# Tuning a minibinder against a bacterial Ig-like domain

The binder in this study covered a patch of strands and flanking loops on a bacterial SbsA Ig-like domain-containing protein. The strands offered hydrophobic and aromatic side chains, while a neighboring loop of glycines and alanines presented mostly backbone.

Target sequence: MRRVTVMLATLACGLIGAAARADEITLDAVPPVVVKTVPEAGAGDVEASLTEIKVTFSKDMEDASWSWVTLSKESYPKVDGKPKYLADKRTCALPVKLEAGKTYAVWVNSEKFGNFKDADGRSAVPYLLVFKTKK

Starting minibinder, 71 residues: QSDDSSSSSSSRRRKLQFLQSVEQIYRGFAKSNPDKKEKYQAAFEKMRKAARDDKATEADLMELFMEFLAI

At the outset, the binder's first helix lay against the target's Gly42 to Gly44 loop and the strand around Val130. Its third helix met target Leu71, Thr103 and Leu128.

All structures and binding effects here were computed, and none was measured. Each step mutated the current lead, the best binder found up to that point.

## 1. Gly28 to Phe and Met62 to Leu

Gly28, in the first helix, grazed target Gly42 and Gly44, while Met62, in the third, brushed target Leu71. The predicted effect was strongly negative, and no reliable binding pose emerged. A ring replacing glycine may have crowded the loop, although either mutation could have contributed.

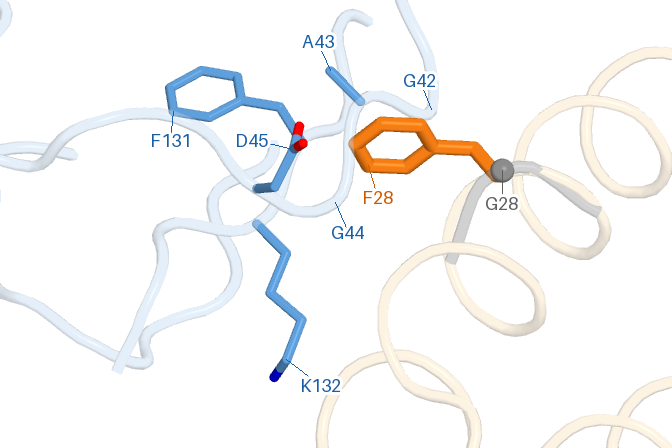
Gly28 to Phe overlaid on the earlier pose near target Gly42 and Gly44, with the old residue gray, the new orange and the target blue. Here and below, any dashes link polar atoms that lie close in one sampled model; a bond that most other predictions lack is treated as absent in the text.

## 2. Phe29 to Tyr, Ser32 to Asn and Met62 to Arg

Phe29 nestled among the target's glycine-rich loop, Thr103, and Val130 through Lys132. Ser32 touched target Gly44, and Met62 grazed Leu71. Predicted affinity fell sharply, leaving the binder's placement uncertain. Added polar groups may have been costly to bury.

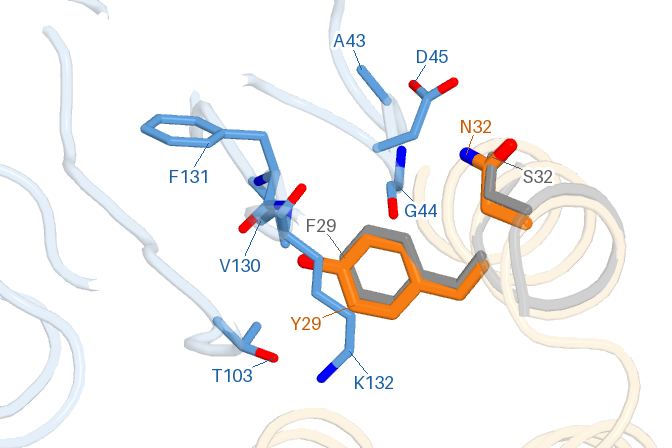
Phe29 to Tyr and Ser32 to Asn, overlaid on the earlier pose near target Gly44 and Val130.

## 3. Ile71 to Tyr

The binder's last residue, Ile71, made only glancing contact with target Lys132. The variant ranked lower and lacked a dependable pose. So marginal a contact did not explain the loss.

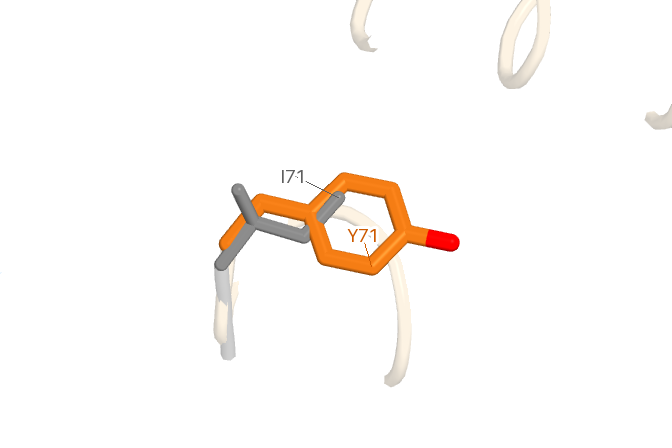
Ile71 to Tyr, with no target residue near enough to show.

## 4. Ile25 to Leu and Ser32 to Met

In the first helix, Ile25 rested on target Gly42 and Val130, and Ser32 on target Gly44. These mutations were expected to hurt badly. The binder could not be placed reliably, perhaps because altered branching or added length spoiled a close fit.

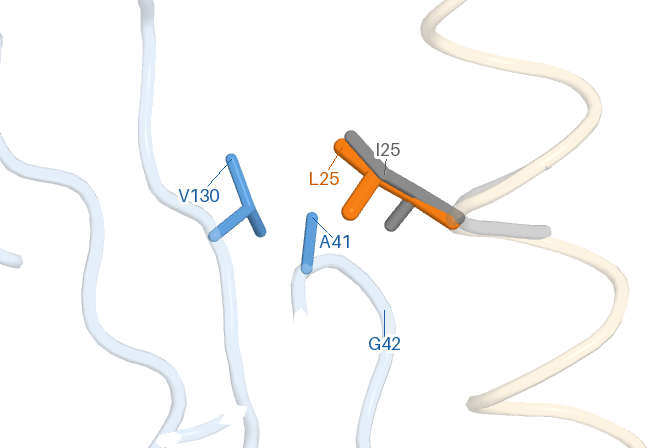
Ile25 to Leu, superimposed on the earlier pose beside target Gly42 and Val130.

## 5. Asn33 to Asp and Phe65 to Tyr

Loop residue Asn33 hydrogen-bonded to the target's Gly44 backbone and touched Lys132. Phe65, in the third helix, lay against target Leu71 and Leu128. Predicted affinity fell, and the pose became uncertain. Losing asparagine's hydrogen-bond donor or pushing a hydroxyl toward the leucines could have been responsible.

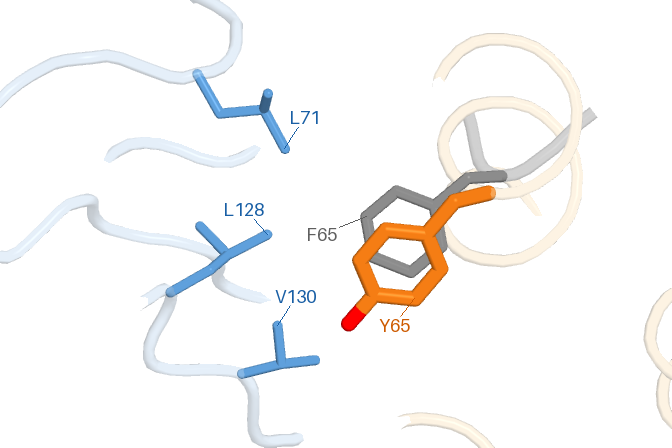
Phe65 to Tyr beside target Leu71, Leu128 and Val130.

## 6. Phe18 to Leu, Ser32 to Gln and Lys36 to Met

Phe18 skimmed target Leu128, Ser32 met target Gly44, and Lys36 sat near the like charge of target Lys132. The combination ranked far lower, with no trustworthy pose. Any relief from repulsion was apparently outweighed, possibly by crowding from glutamine or loss of the ring.

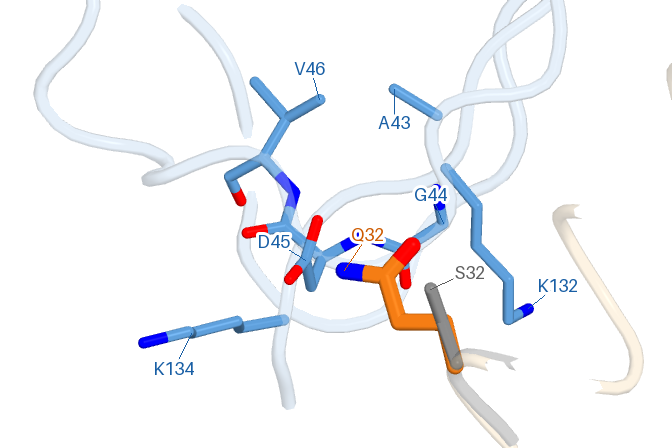
Ser32 to Gln, overlaid on the earlier pose near target Gly44 and Asp45.

## 7. Ile25 to Met and Phe65 to Trp

Ile25 contacted target Gly42 and Val130, while Phe65 covered target Leu71 and Leu128. Predicted affinity dropped steeply, and no clear arrangement emerged. Both replacements were hydrophobic, suggesting that shape mattered as well.

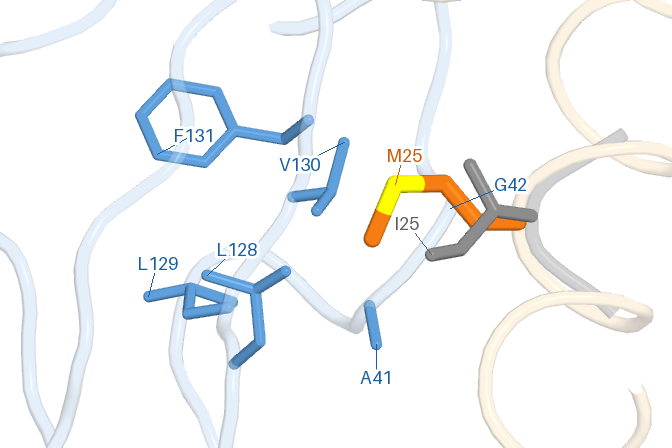
Ile25 to Met, placed on the earlier pose near target Gly42, Leu128 and Val130.

## 8. Met66 to Leu and Leu69 to Arg

In the third helix, Met66 touched target Leu71, and Leu69 lay against target Thr103, hydrogen-bonding to it through the binder's backbone. The pair had a large negative predicted effect. The pose was unresolved, but a charge may have suited this largely hydrophobic patch poorly.

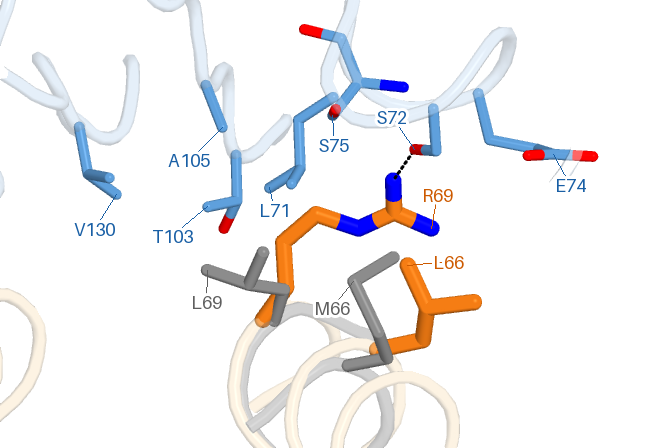
Leu69 to Arg and Met66 to Leu near target Leu71 and Thr103.

## 9. Met62 to Leu

Met62 only just reached target Leu71. Mutated alone, it gave a design that ranked lower and had no convincing pose. Leucine may have lacked methionine's reach and flexibility. The larger loss in step 1 suggested that Phe28 had done additional harm there. The starting design remained the current lead.

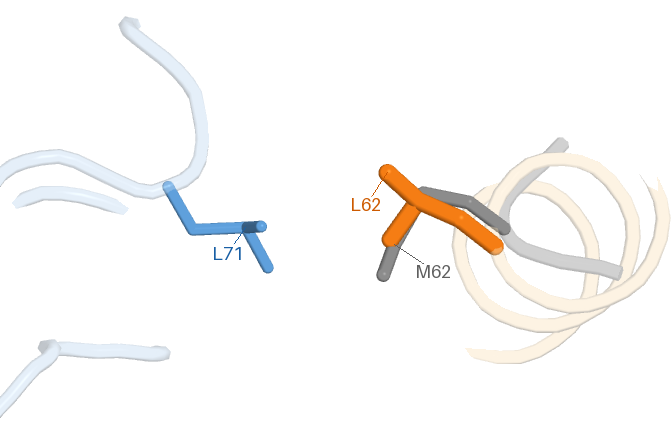
Met62 to Leu beside target Leu71.

## 10. Arg13 to Tyr and Gln24 to Arg

Neither of these first-helix residues consistently touched the target. Predicted affinity rose, and both mutations entered the current lead.

Tyr13 made no lasting contact, while Arg24 brushed target Gly42 and Tyr127. Binder Phe18 settled onto target Leu128, and binder Ser32 hydrogen-bonded to the target's Gly44 backbone. Binder Phe29 lost its Gly44 contact, and Lys36 no longer sat near target Lys132. A small repositioning may have helped, though neither mutation was tested alone.

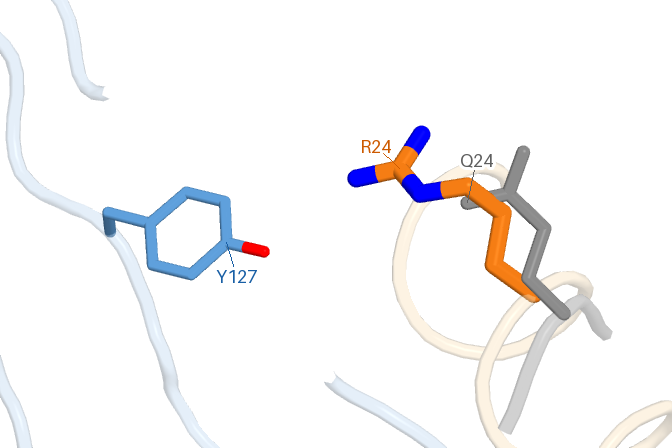
Gln24 to Arg beside target Tyr127.

## 11. Gln1 to Ala, Tyr40 to His and Phe65 to Tyr

Terminal Gln1 had no regular partner, second-helix Tyr40 grazed target Lys132, and Phe65 rested on target Leu71 and Leu128. This variant ranked far lower and could not be positioned confidently. Tyr65 again accompanied a loss, hinting that its hydroxyl was unwelcome.

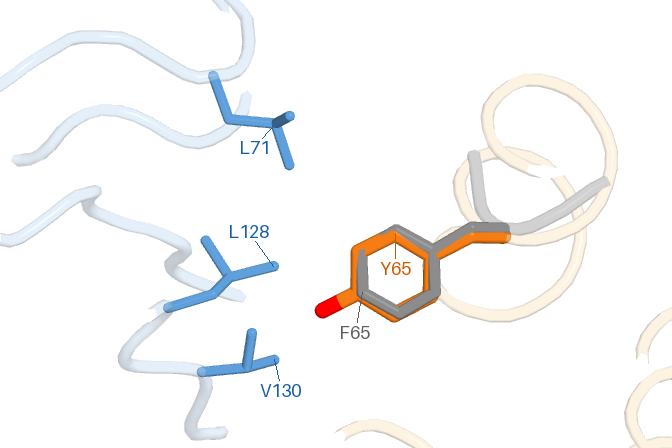
Phe65 to Tyr, overlaid on the earlier pose near target Leu71 and Leu128.

## 12. Leu69 to Met

In the current lead, Leu69 touched only target Thr103. The predicted effect was positive, and the mutation was kept.

Met69 retained that contact and reached target Leu71 and Val130, probably because its longer, unbranched chain could bend between them. Elsewhere, binder Arg24 settled against target Ala41 and Tyr127, and binder Ile25 gained target Leu128.

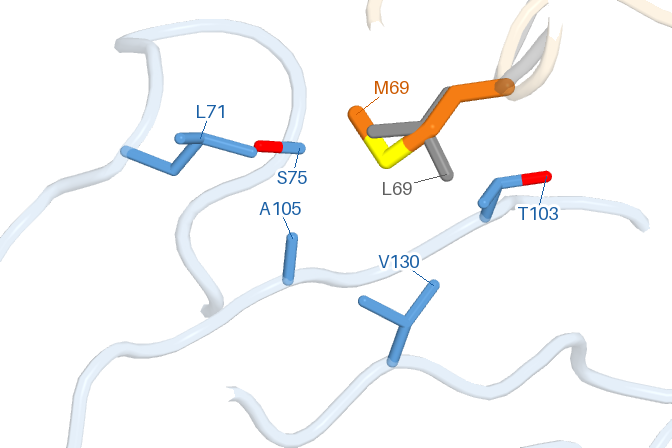
Leu69 to Met among target Leu71, Thr103 and Val130.

## 13. Gly28 to Leu, Phe29 to Lys and Met66 to Tyr

Gly28 and Met66 lightly touched target Gly42 and Ser72, respectively. Phe29 bridged the target's loop and strands, sharing a backbone hydrogen bond with Gly42. Predicted affinity plunged, and the pose was unreliable. Replacing a well-packed ring with a charge was one plausible cause.

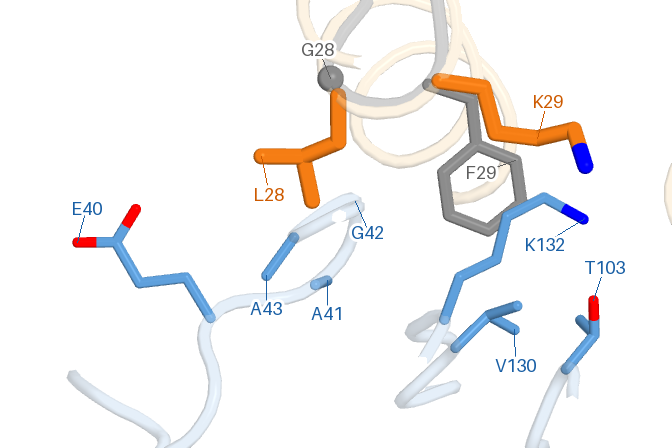
Phe29 to Lys and Gly28 to Leu, superimposed on the earlier pose near target Gly42 and Val130.

## 14. Arg24 to Met

Arg24 lay against target Ala41 and Tyr127. Its replacement was expected to hurt greatly. Met24 found no stable partner, binder Phe18 lost target Trp107 and Leu128, and binder Ile25 also lost Leu128. Arginine's flat, charged tip can pair well with aromatic rings, so it may have anchored this stretch of helix.

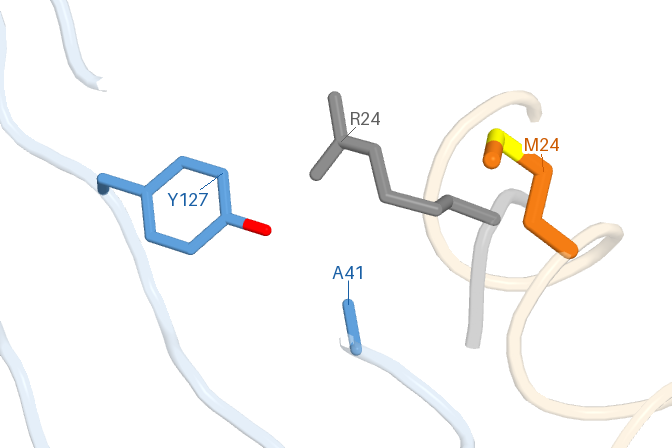
Arg24 to Met near target Ala41 and Tyr127.

## 15. Phe29 to Leu

Phe29 touched target Gly42, Ala43, Thr103 and Val130 through Lys132. This single mutation ranked far lower and yielded no credible pose. Leucine preserved the hydrophobic character but probably could not fill the space of the broad ring.

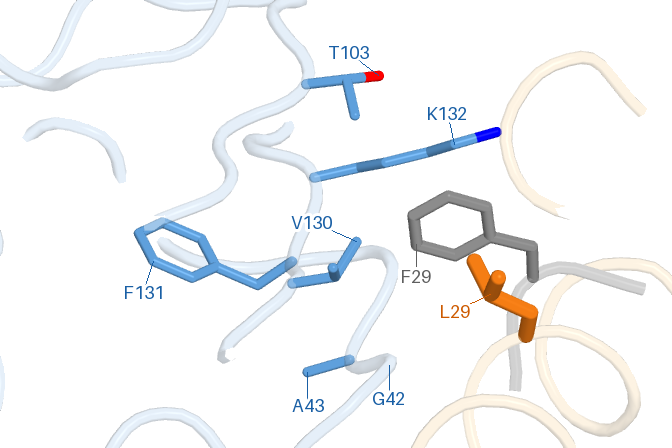
Phe29 to Leu among target Gly42, Val130 and Phe131.

## 16. Ala50 to Val, Asp53 to Ser and Met66 to Phe

Second-helix Ala50 and loop residue Asp53 had no persistent target contacts, while Met66 skimmed target Ser72. Together the mutations were expected to help, and all three were carried forward.

Phe66 pressed against target Leu71 and Ser72, and binder Arg14 gained a salt bridge to target Glu111. Val50 and Ser53 stayed out of the interface. Fuller packing by the ring was a plausible reason, but changes in fold or overall charge could also have contributed.

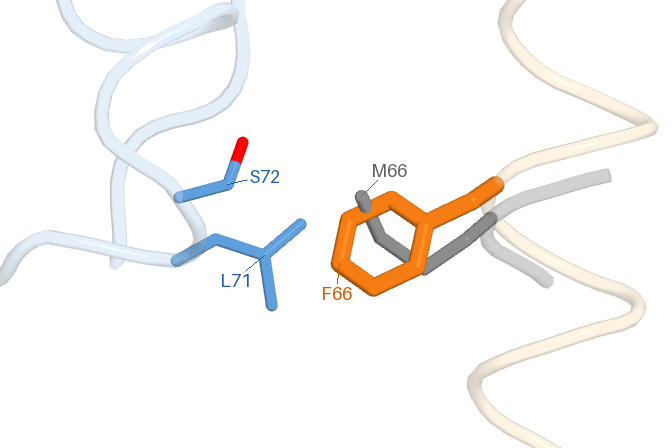
Met66 to Phe beside target Leu71 and Ser72.

## 17. Arg24 to Phe and Met69 to Tyr

Arg24 contacted target Ala41 and Tyr127. Met69 touched target Leu71 and Thr103, with backbone hydrogen bonds to Thr103 and Lys132. The predicted effect was severely negative, and placement became uncertain. Rigid rings may have fitted poorly where flexible chains had served.

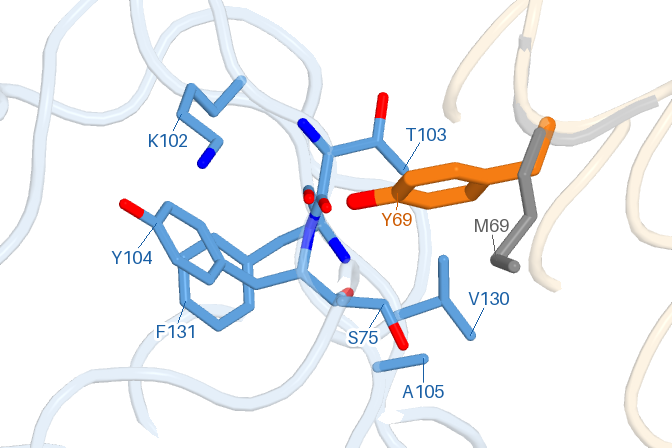
Met69 to Tyr, overlaid on the earlier pose near target Thr103 and Val130.

## 18. Val22 to Ala, Asn33 to Asp and Glu58 to Asp

First-helix Val22, loop residue Asn33 and third-helix Glu58 had no sustained target contacts in the current lead. The variant ranked lower. Their replacements made none either, and binder Met69 gained target Val130, so the contacts did not explain the decline.

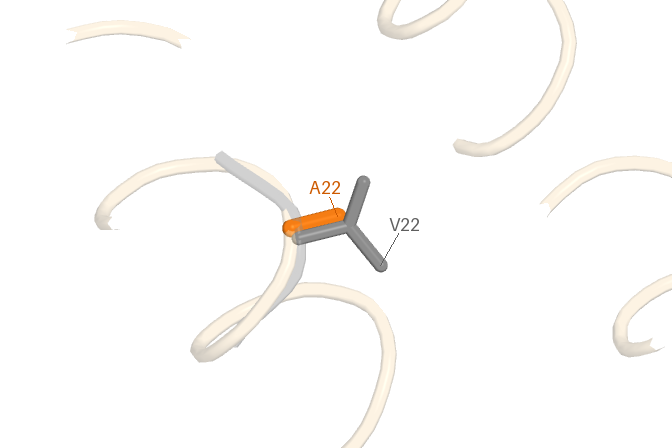
Val22 to Ala, with no target residue close enough to draw.

## 19. Ile25 to Val and Phe66 to Leu

Ile25 met target Gly42, Leu128 and Val130, while Phe66 covered target Leu71 and Ser72. Predicted affinity fell heavily. Val25 no longer reached Leu128, and Leu66 merely grazed Leu71. The salt bridge to target Glu111 also vanished, along with binder Met69's hydrogen bond to target Thr103. The smaller side chains probably left gaps that new packing by binder Phe65 and Met69 could not offset.

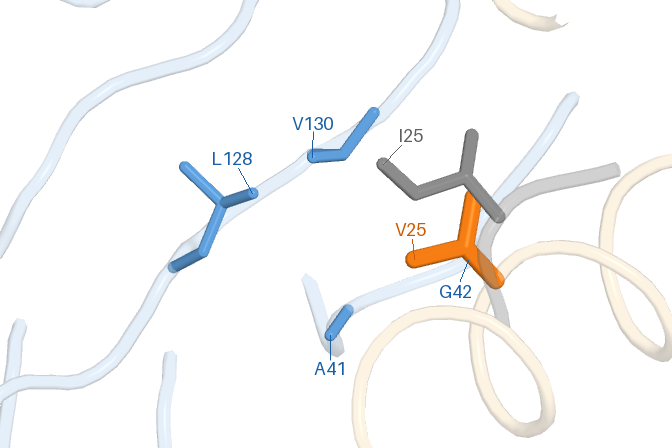
Ile25 to Val near target Gly42, Leu128 and Val130.

## The resulting design and the target's preferences

The best design came from step 16. It ranked far above the start, had a confidently predicted interface, and carried Arg13 to Tyr, Gln24 to Arg, Ala50 to Val, Asp53 to Ser, Met66 to Phe and Leu69 to Met.

Final sequence: QSDDSSSSSSSRYRKLQFLQSVERIYRGFAKSNPDKKEKYQAAFEKMRKVARSDKATEADLMELFFEFMAI

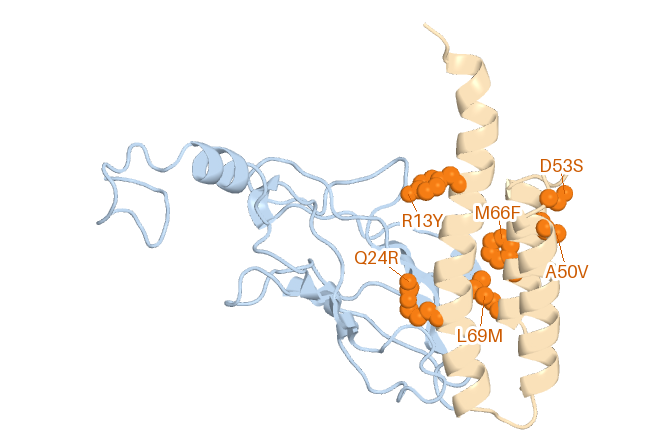
The final complex, with the target pale blue, the binder pale orange and the mutated side chains as orange spheres.

On the binder's first helix, the predictions favored a phenylalanine ring at 29 between the target's loop and strands, isoleucine at 25 against target Leu128 and Val130, and arginine at 24 beside target Tyr127. Single mutations supported positions 24 and 29 most directly. Binder Phe18, Ser32 and Arg14 added packing, a hydrogen bond and a salt bridge, respectively.

On the third helix, they favored hydrophobic side chains around target Leu71: flexible methionines at 62 and 69 and, less certainly, phenylalanines at 65 and 66.

The predictions argued against bulk at binder positions 28 and 32, polar or charged groups at 29, 65 and 69, and smaller side chains at 25 and 66, although that evidence came from combined mutations. Even conservative hydrophobic swaps often ranked lower, so this surface appeared to favor a close match in shape as well as chemistry.